# A nanobody against an excisionase-family DNA-binding domain

Let's begin with a methionine. It sits on a helix of our target, an excisionase-family DNA-binding protein from Hyphomicrobiales, and offers a partner a flexible, sulfur-bearing, nonpolar side chain.

Here is the target: MDSAVRDALIKDLTVSVETAGKAFGIGRNAAYAACANLQIPSVRIGGRIVVPTAPLRKMLGIDVGAQ

And here is the starting nanobody: QVQLVETGGGLVQAGGSLRLSCATSGFTEGILLRGWYRQAPGKERELVASITIGDNIYYADSVKGRFTISRDNAKNTISLEMNSLKPDDTAVYYCNILRRRHGSGSNWGQGTQVTVSS

Each chain is numbered sequentially, not by an antibody scheme. Every structure and outcome you will meet comes from calculation, and none from experiment.

That methionine is M59, flanked by K58 and L60. The site also includes helical F24 and N37, and loop residues I26, L38 and Q39. On the binder, CDR2's N56 and Y58 meet K58 and M59, while framework L47 leans on M59. In CDR3, I97 hydrogen-bonds through its backbone to Q39. Framework Y37, R45 and W108 cover Q39, L38 and N37, respectively.

Each round makes replacements in the incumbent, the best design so far, and is compared with it.

## L32F/N96D

L32F/N96D is predicted to impair binding. The binder's L32, in CDR1, grazes the target's F24, G25 and I26, while N96, in CDR3, brushes N37 and Q39. The variant has no reliable placement. Added bulk or an awkward negative charge could be responsible, but we cannot separate them.

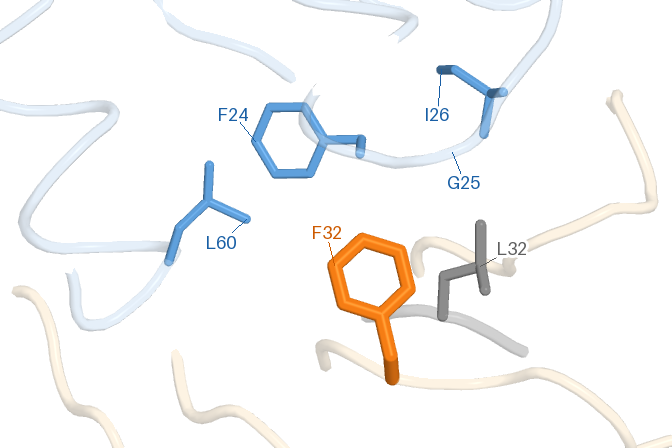
L32F near the target's F24, G25, I26 and L60, with the old side chain gray, the new one orange and target residues blue. Here and below, any dashes link polar atoms that lie close in one sampled model; the text goes by what most predictions agree on, which may be fewer bonds.

## L98F

With L98F, predicted binding is much weaker. This CDR3 leucine nestles against the target's F24, I26 and Q39, and with phenylalanine the model cannot settle on a complex. Both side chains are hydrophobic, so I suspect shape: a rigid ring may not fit where a branched chain does.

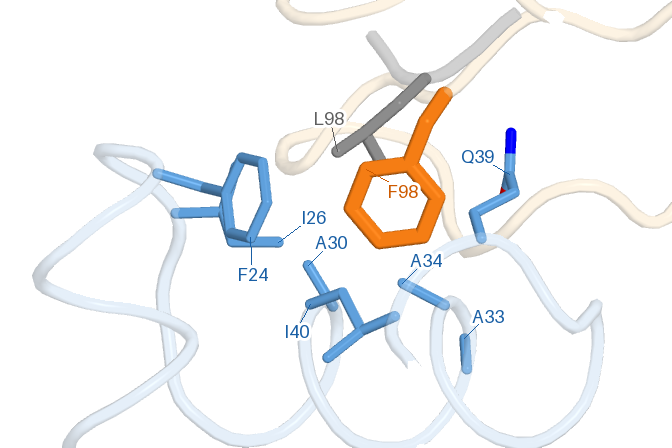
L98F, laid onto the earlier pose, among the target's F24, I26, A34 and Q39.

## R100S

R100S ranks lower. The CDR3 arginine only skims the target's G25 and I26, yet serine leaves the docking uncertain. Such light contact does not explain the loss.

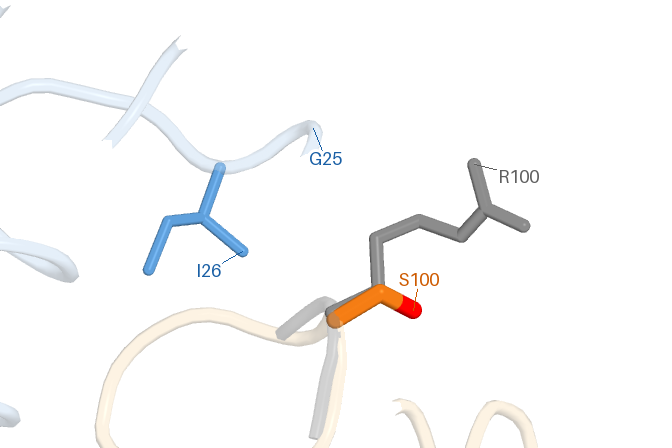
R100S beside the target's G25 and I26.

## N96V/L98F

The calculation strongly disfavors N96V/L98F. The binder's N96 lies at the edge of the target's N37 and Q39, L98 fits against F24, I26 and Q39, and the variant finds no convincing position. L98F alone already costs heavily, so we learn only that valine does not rescue it.

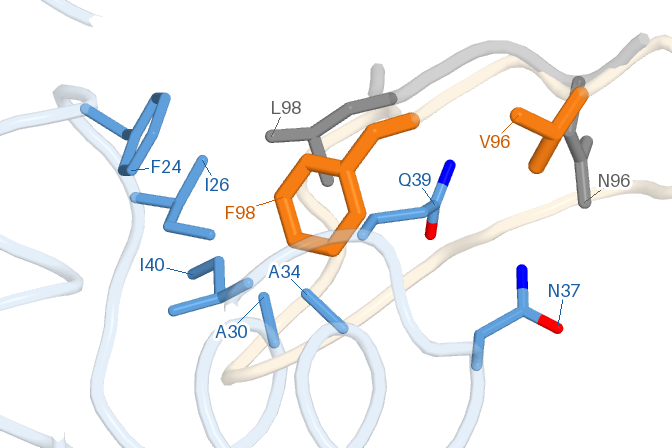
N96V/L98F, laid onto the earlier pose, with the target's F24, I26, N37 and Q39.

## I57T

I57T is predicted to improve binding and becomes the incumbent. In CDR2, isoleucine makes no lasting contact, and threonine just reaches the target's K58. Watch the neighbors: the binder's N56 shifts its hydrogen bonding from the backbone of K58 and M59 to that of L60. Its L33 gains Q39, Y37 gains L38, and L47 leaves M59. The benefit seems indirect, perhaps from a smaller, polar residue letting CDR2 reseat.

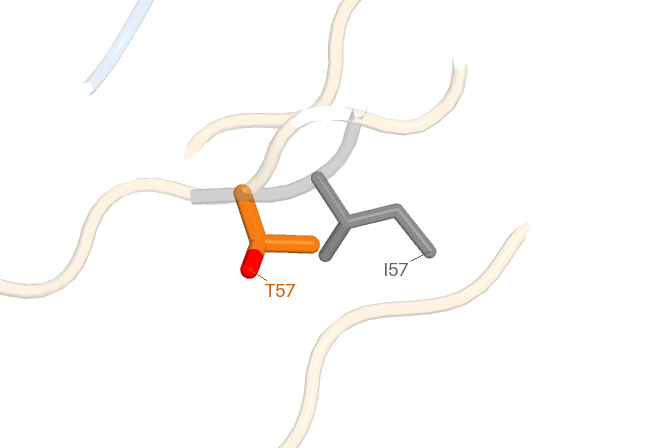
I57T, with no target residue close enough to draw.

## L32T

L32T leaves the ranking essentially unchanged. Where leucine grazes the target's F24 and I26, threonine rests against F24 and hydrogen-bonds to its backbone. Meanwhile the binder's L33 trades Q39 and M59 for F24, and Y37 moves from L38 to Q39, bonding to its backbone. Gains and losses apparently cancel, and we keep leucine.

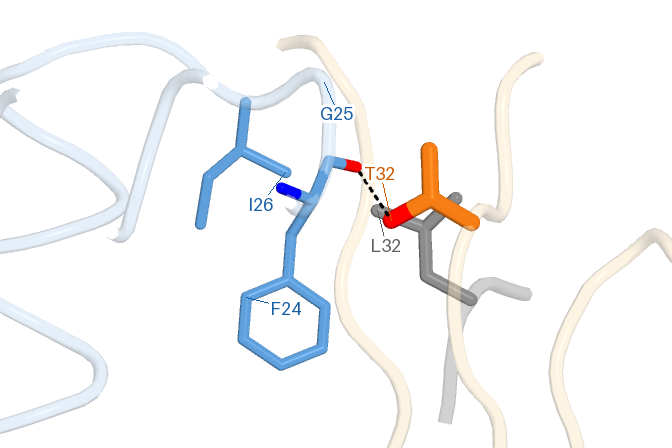
L32T beside the target's F24, G25 and I26.

## T57E

T57E performs about as well as the incumbent in silico. Glutamate, like threonine, only brushes the target's K58, with no salt bridge evident. The binder's N56 returns from the L60 backbone to K58 and M59, and L98 gains F24, but L33 loses Q39 and M59. Nearby opposite charges guarantee nothing, and threonine stays.

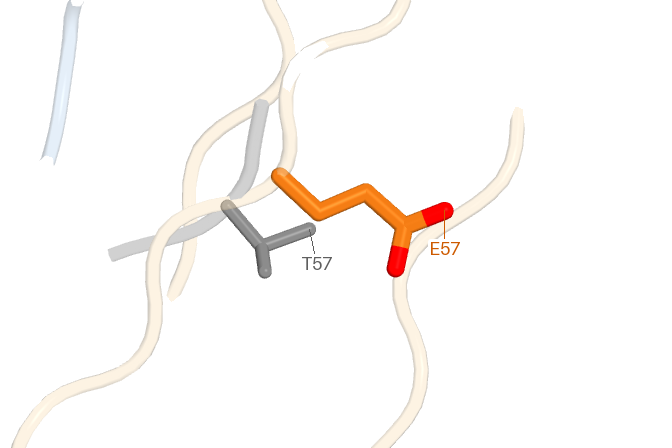
T57E, with no target residue within drawing range.

## I97L/S104H

The CDR3 pair I97L/S104H underperforms in silico. Leucine preserves the backbone hydrogen bond to the target's Q39, while histidine gives up serine's faint contact with A33. The binder's Y37 gains Q39, but L33 loses M59 and N56 loses its bond to L60. Those losses may matter, though either replacement could cause them.

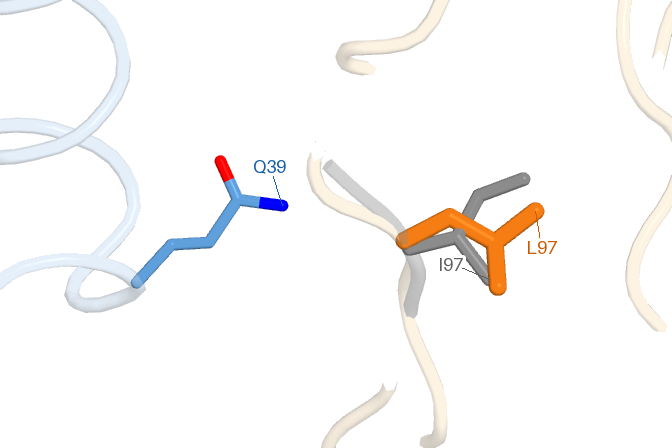
I97L next to the target's Q39.

## S104M

S104M makes no appreciable difference to predicted binding. Serine grazes the target's A33, and the longer methionine finds no consistent partner. Added hydrophobicity presumably needs a surface to bury against, so the incumbent stands.

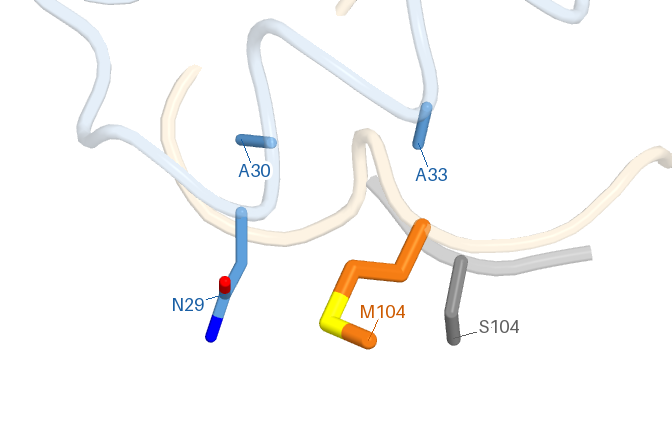
S104M near the target's N29, A30 and A33.

## L33V/T57V

L33V/T57V ranks far lower. CDR1's L33 spans the target's Q39 and M59, T57 lies lightly by K58, and the variant cannot be placed with any certainty. Valine may be too short at position 33, but position 57 loses its hydroxyl at the same time.

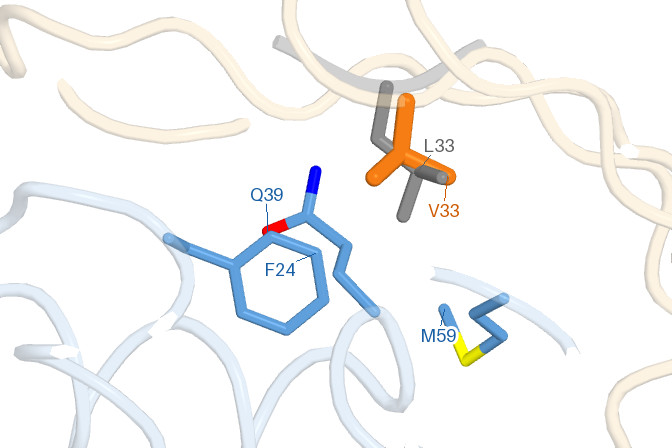
L33V with the target's F24, Q39 and M59.

## N56T

Predicted binding weakens with N56T. The binder's asparagine hydrogen-bonds to the target's L60 backbone and lies against L60 and G61; threonine merely skims the stretch from K58 to G61. Elsewhere, Y37, L47 and L98 gain Q39, M59 and F24, respectively, while L33 loses Q39 and M59, and Y37 loses L38. Threonine probably lacks the amide's reach.

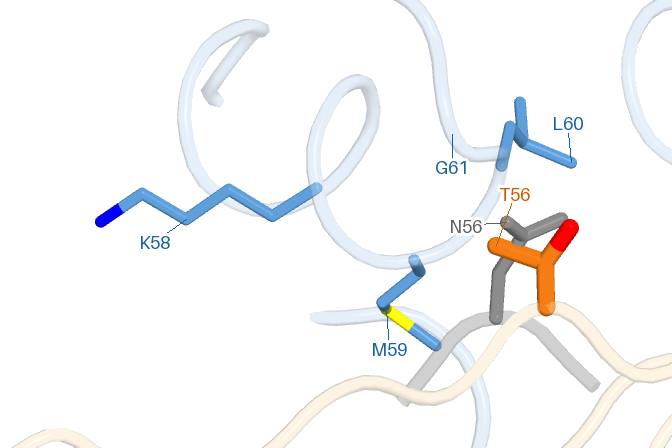
N56T along the target's K58, M59, L60 and G61.

## Y58G

Y58G is predicted to impair binding severely. The CDR2 tyrosine covers the target's P55, K58 and M59, and with glycine no dependable complex emerges. Removing the side chain probably uncovers this largely nonpolar patch and may loosen the backbone too.

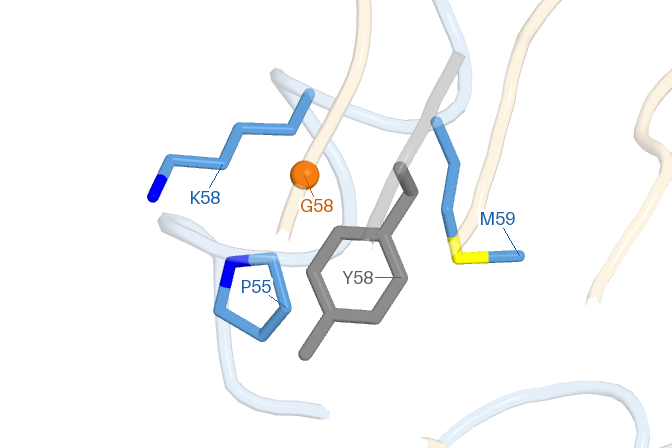
Y58G opposite the target's P55, K58 and M59.

## Y58W

Y58W also underperforms by a wide margin in silico. Tyrosine's seat on the target's P55, K58 and M59 gives way to an uncertain docking. Set beside glycine, this suggests a size window: the patch wants covering, but tryptophan's fused rings may be too much.

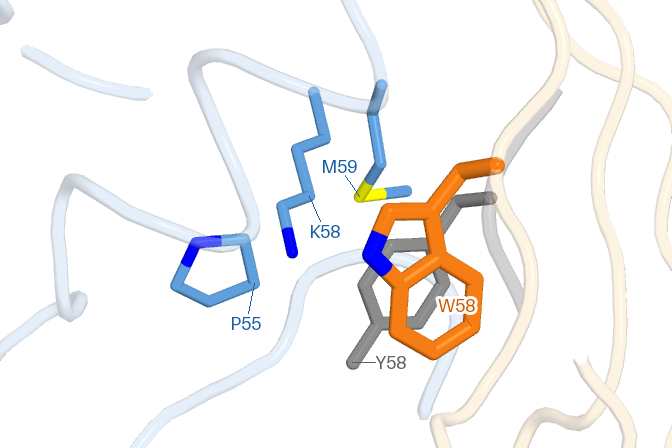
Y58W facing the target's P55, K58 and M59.

## R101S

The calculation is indifferent to R101S. Neither side chain at this CDR3 position holds a contact with the target, so this charge seems dispensable, unlike the arginine just before it. We stay with the incumbent.

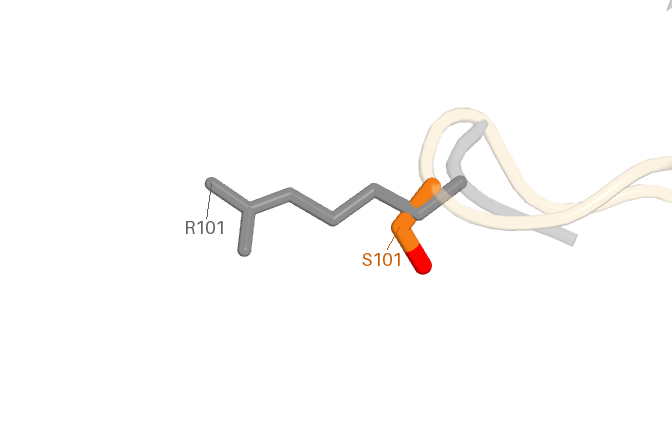
R101S, with no target residue near enough to show.

## L33F/I97V

L33F/I97V is heavily disfavored by the calculation. In the incumbent, L33 contacts the target's Q39 and M59, and I97's backbone bonds to Q39; the variant's position is unresolved. Valine retains the same backbone groups, which makes crowding by phenylalanine a plausible cause, though an unproven one.

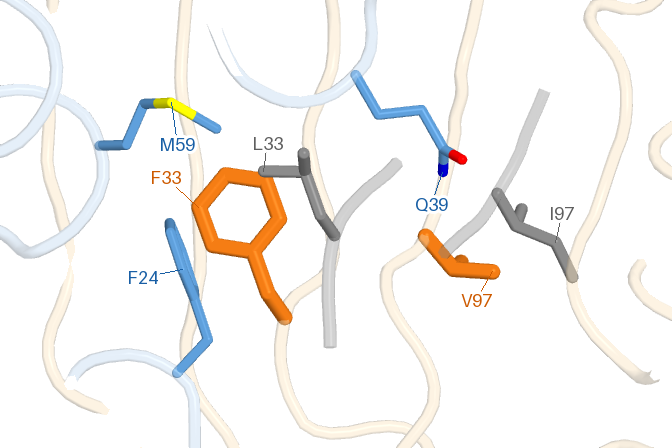
L33F/I97V with the target's F24, Q39 and M59.

## S106G

S106G ranks level with the incumbent. This CDR3 serine hydrogen-bonds to the target's N37 in the starting design, but by now only grazes it, as does glycine. The binder's Y37 picks up Q39 without evident benefit. The hydroxyl appears to contribute little, and the replacement is not carried forward.

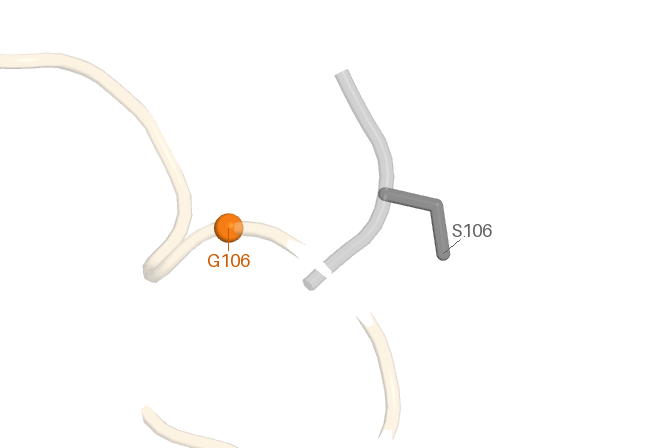
S106G, with the old binder laid onto the new pose and no target residue close enough to draw.

## N56L/Y58Q

N56L/Y58Q weakens predicted binding, and the model loses a clear placement. Leucine cannot make the binder asparagine's hydrogen bond to the target's L60 backbone, and glutamine brings a polar amide where tyrosine covers P55, K58 and M59. Either mismatch could account for the result.

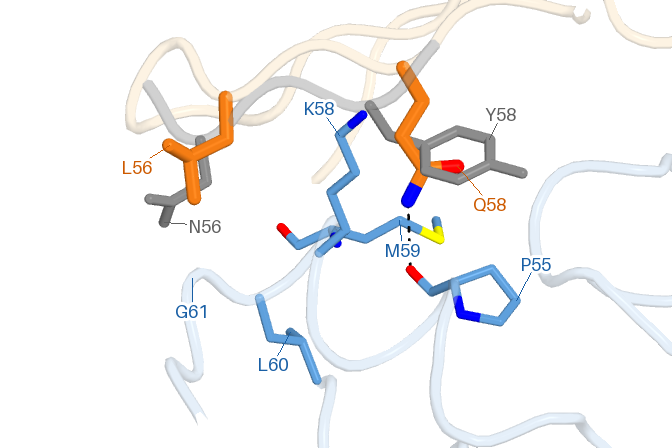
N56L/Y58Q along the target's P55 and K58 through G61.

## Y58L/G105P

Y58L/G105P far outperforms the incumbent in silico and takes its place. Leucine holds the target's P55 and M59 while releasing K58. In CDR3, proline only brushes N37, just as glycine does.

Now look at the target's M59. The binder's T52 settles against it and hydrogen-bonds to its backbone, and N56 leaves L60 and G61 to join in. A compact leucine may let CDR2 close around the methionine, while proline may stiffen CDR3. Neither is tested alone, so the credit belongs to the pair.

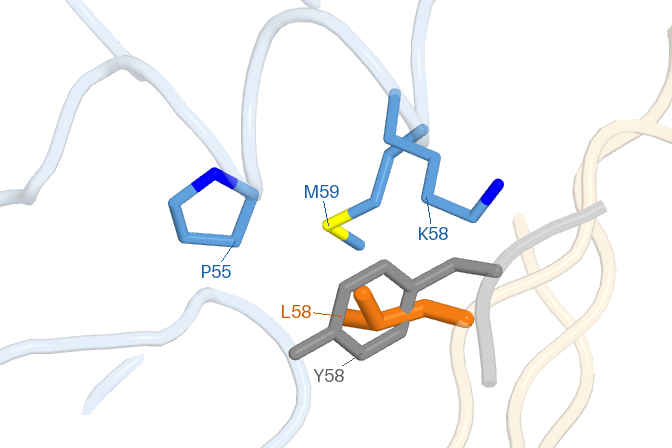
Y58L opposite the target's P55, K58 and M59.

## L33I

With L33I, predicted binding is stronger, and we carry it forward. Leucine touches the target's Q39 and M59; isoleucine keeps M59 and exchanges Q39 for F24. The size is the same, but the branch moves nearer the backbone, apparently suiting a bridge between two hydrophobic partners.

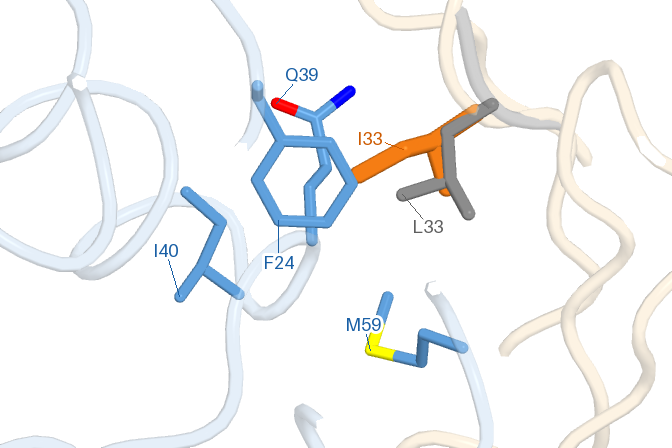
L33I among the target's F24, Q39, I40 and M59.

## What this target wants

The best design carries L33I/I57T/Y58L/G105P. It ranks far above the start, with a confidently modelled interface.

Its sequence is: QVQLVETGGGLVQAGGSLRLSCATSGFTEGILIRGWYRQAPGKERELVASITIGDNTLYADSVKGRFTISRDNAKNTISLEMNSLKPDDTAVYYCNILRRRHGSPSNWGQGTQVTVSS

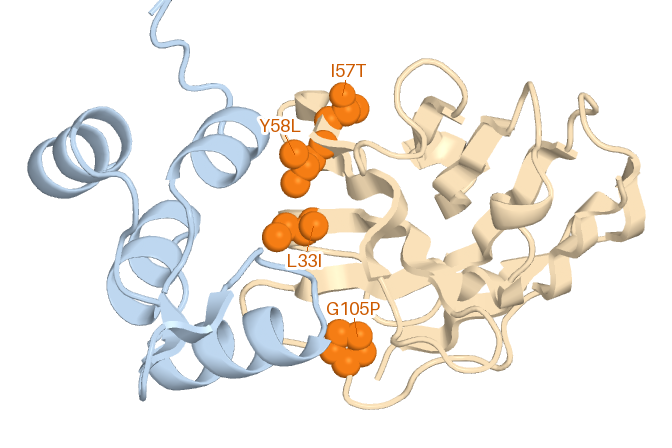
The whole final complex, with the target pale blue, the binder pale orange and side chains that differ from the start as orange spheres.

We end where we began, at the target's M59. The predictions favor surrounding it with the binder's I33, T52, N56 and L58, with T52 also bonding to its backbone. Position 33 does best with an aliphatic side chain that also reaches F24, which L32 contacts as well. Position 58 seems to suit a medium-sized hydrophobe over P55 and M59. Asparagine is preferred to threonine at 56, and polar threonine to isoleucine at 57.

Across the site, the favored design keeps I97's backbone bond to the target's Q39 and keeps L98, now against A34. Framework Y37 and R45 cover L38, and W108 covers N37.

The calculations argue against phenylalanine at binder position 98, glycine or tryptophan at 58, and serine for R100. Valine and phenylalanine at 33 are suspect, although tested only in pairs, while the single replacements at 101, 104 and 106 change little. Above all, the predictions favor closely fitting aliphatic side chains, supported by backbone hydrogen bonds, over added aromatic bulk.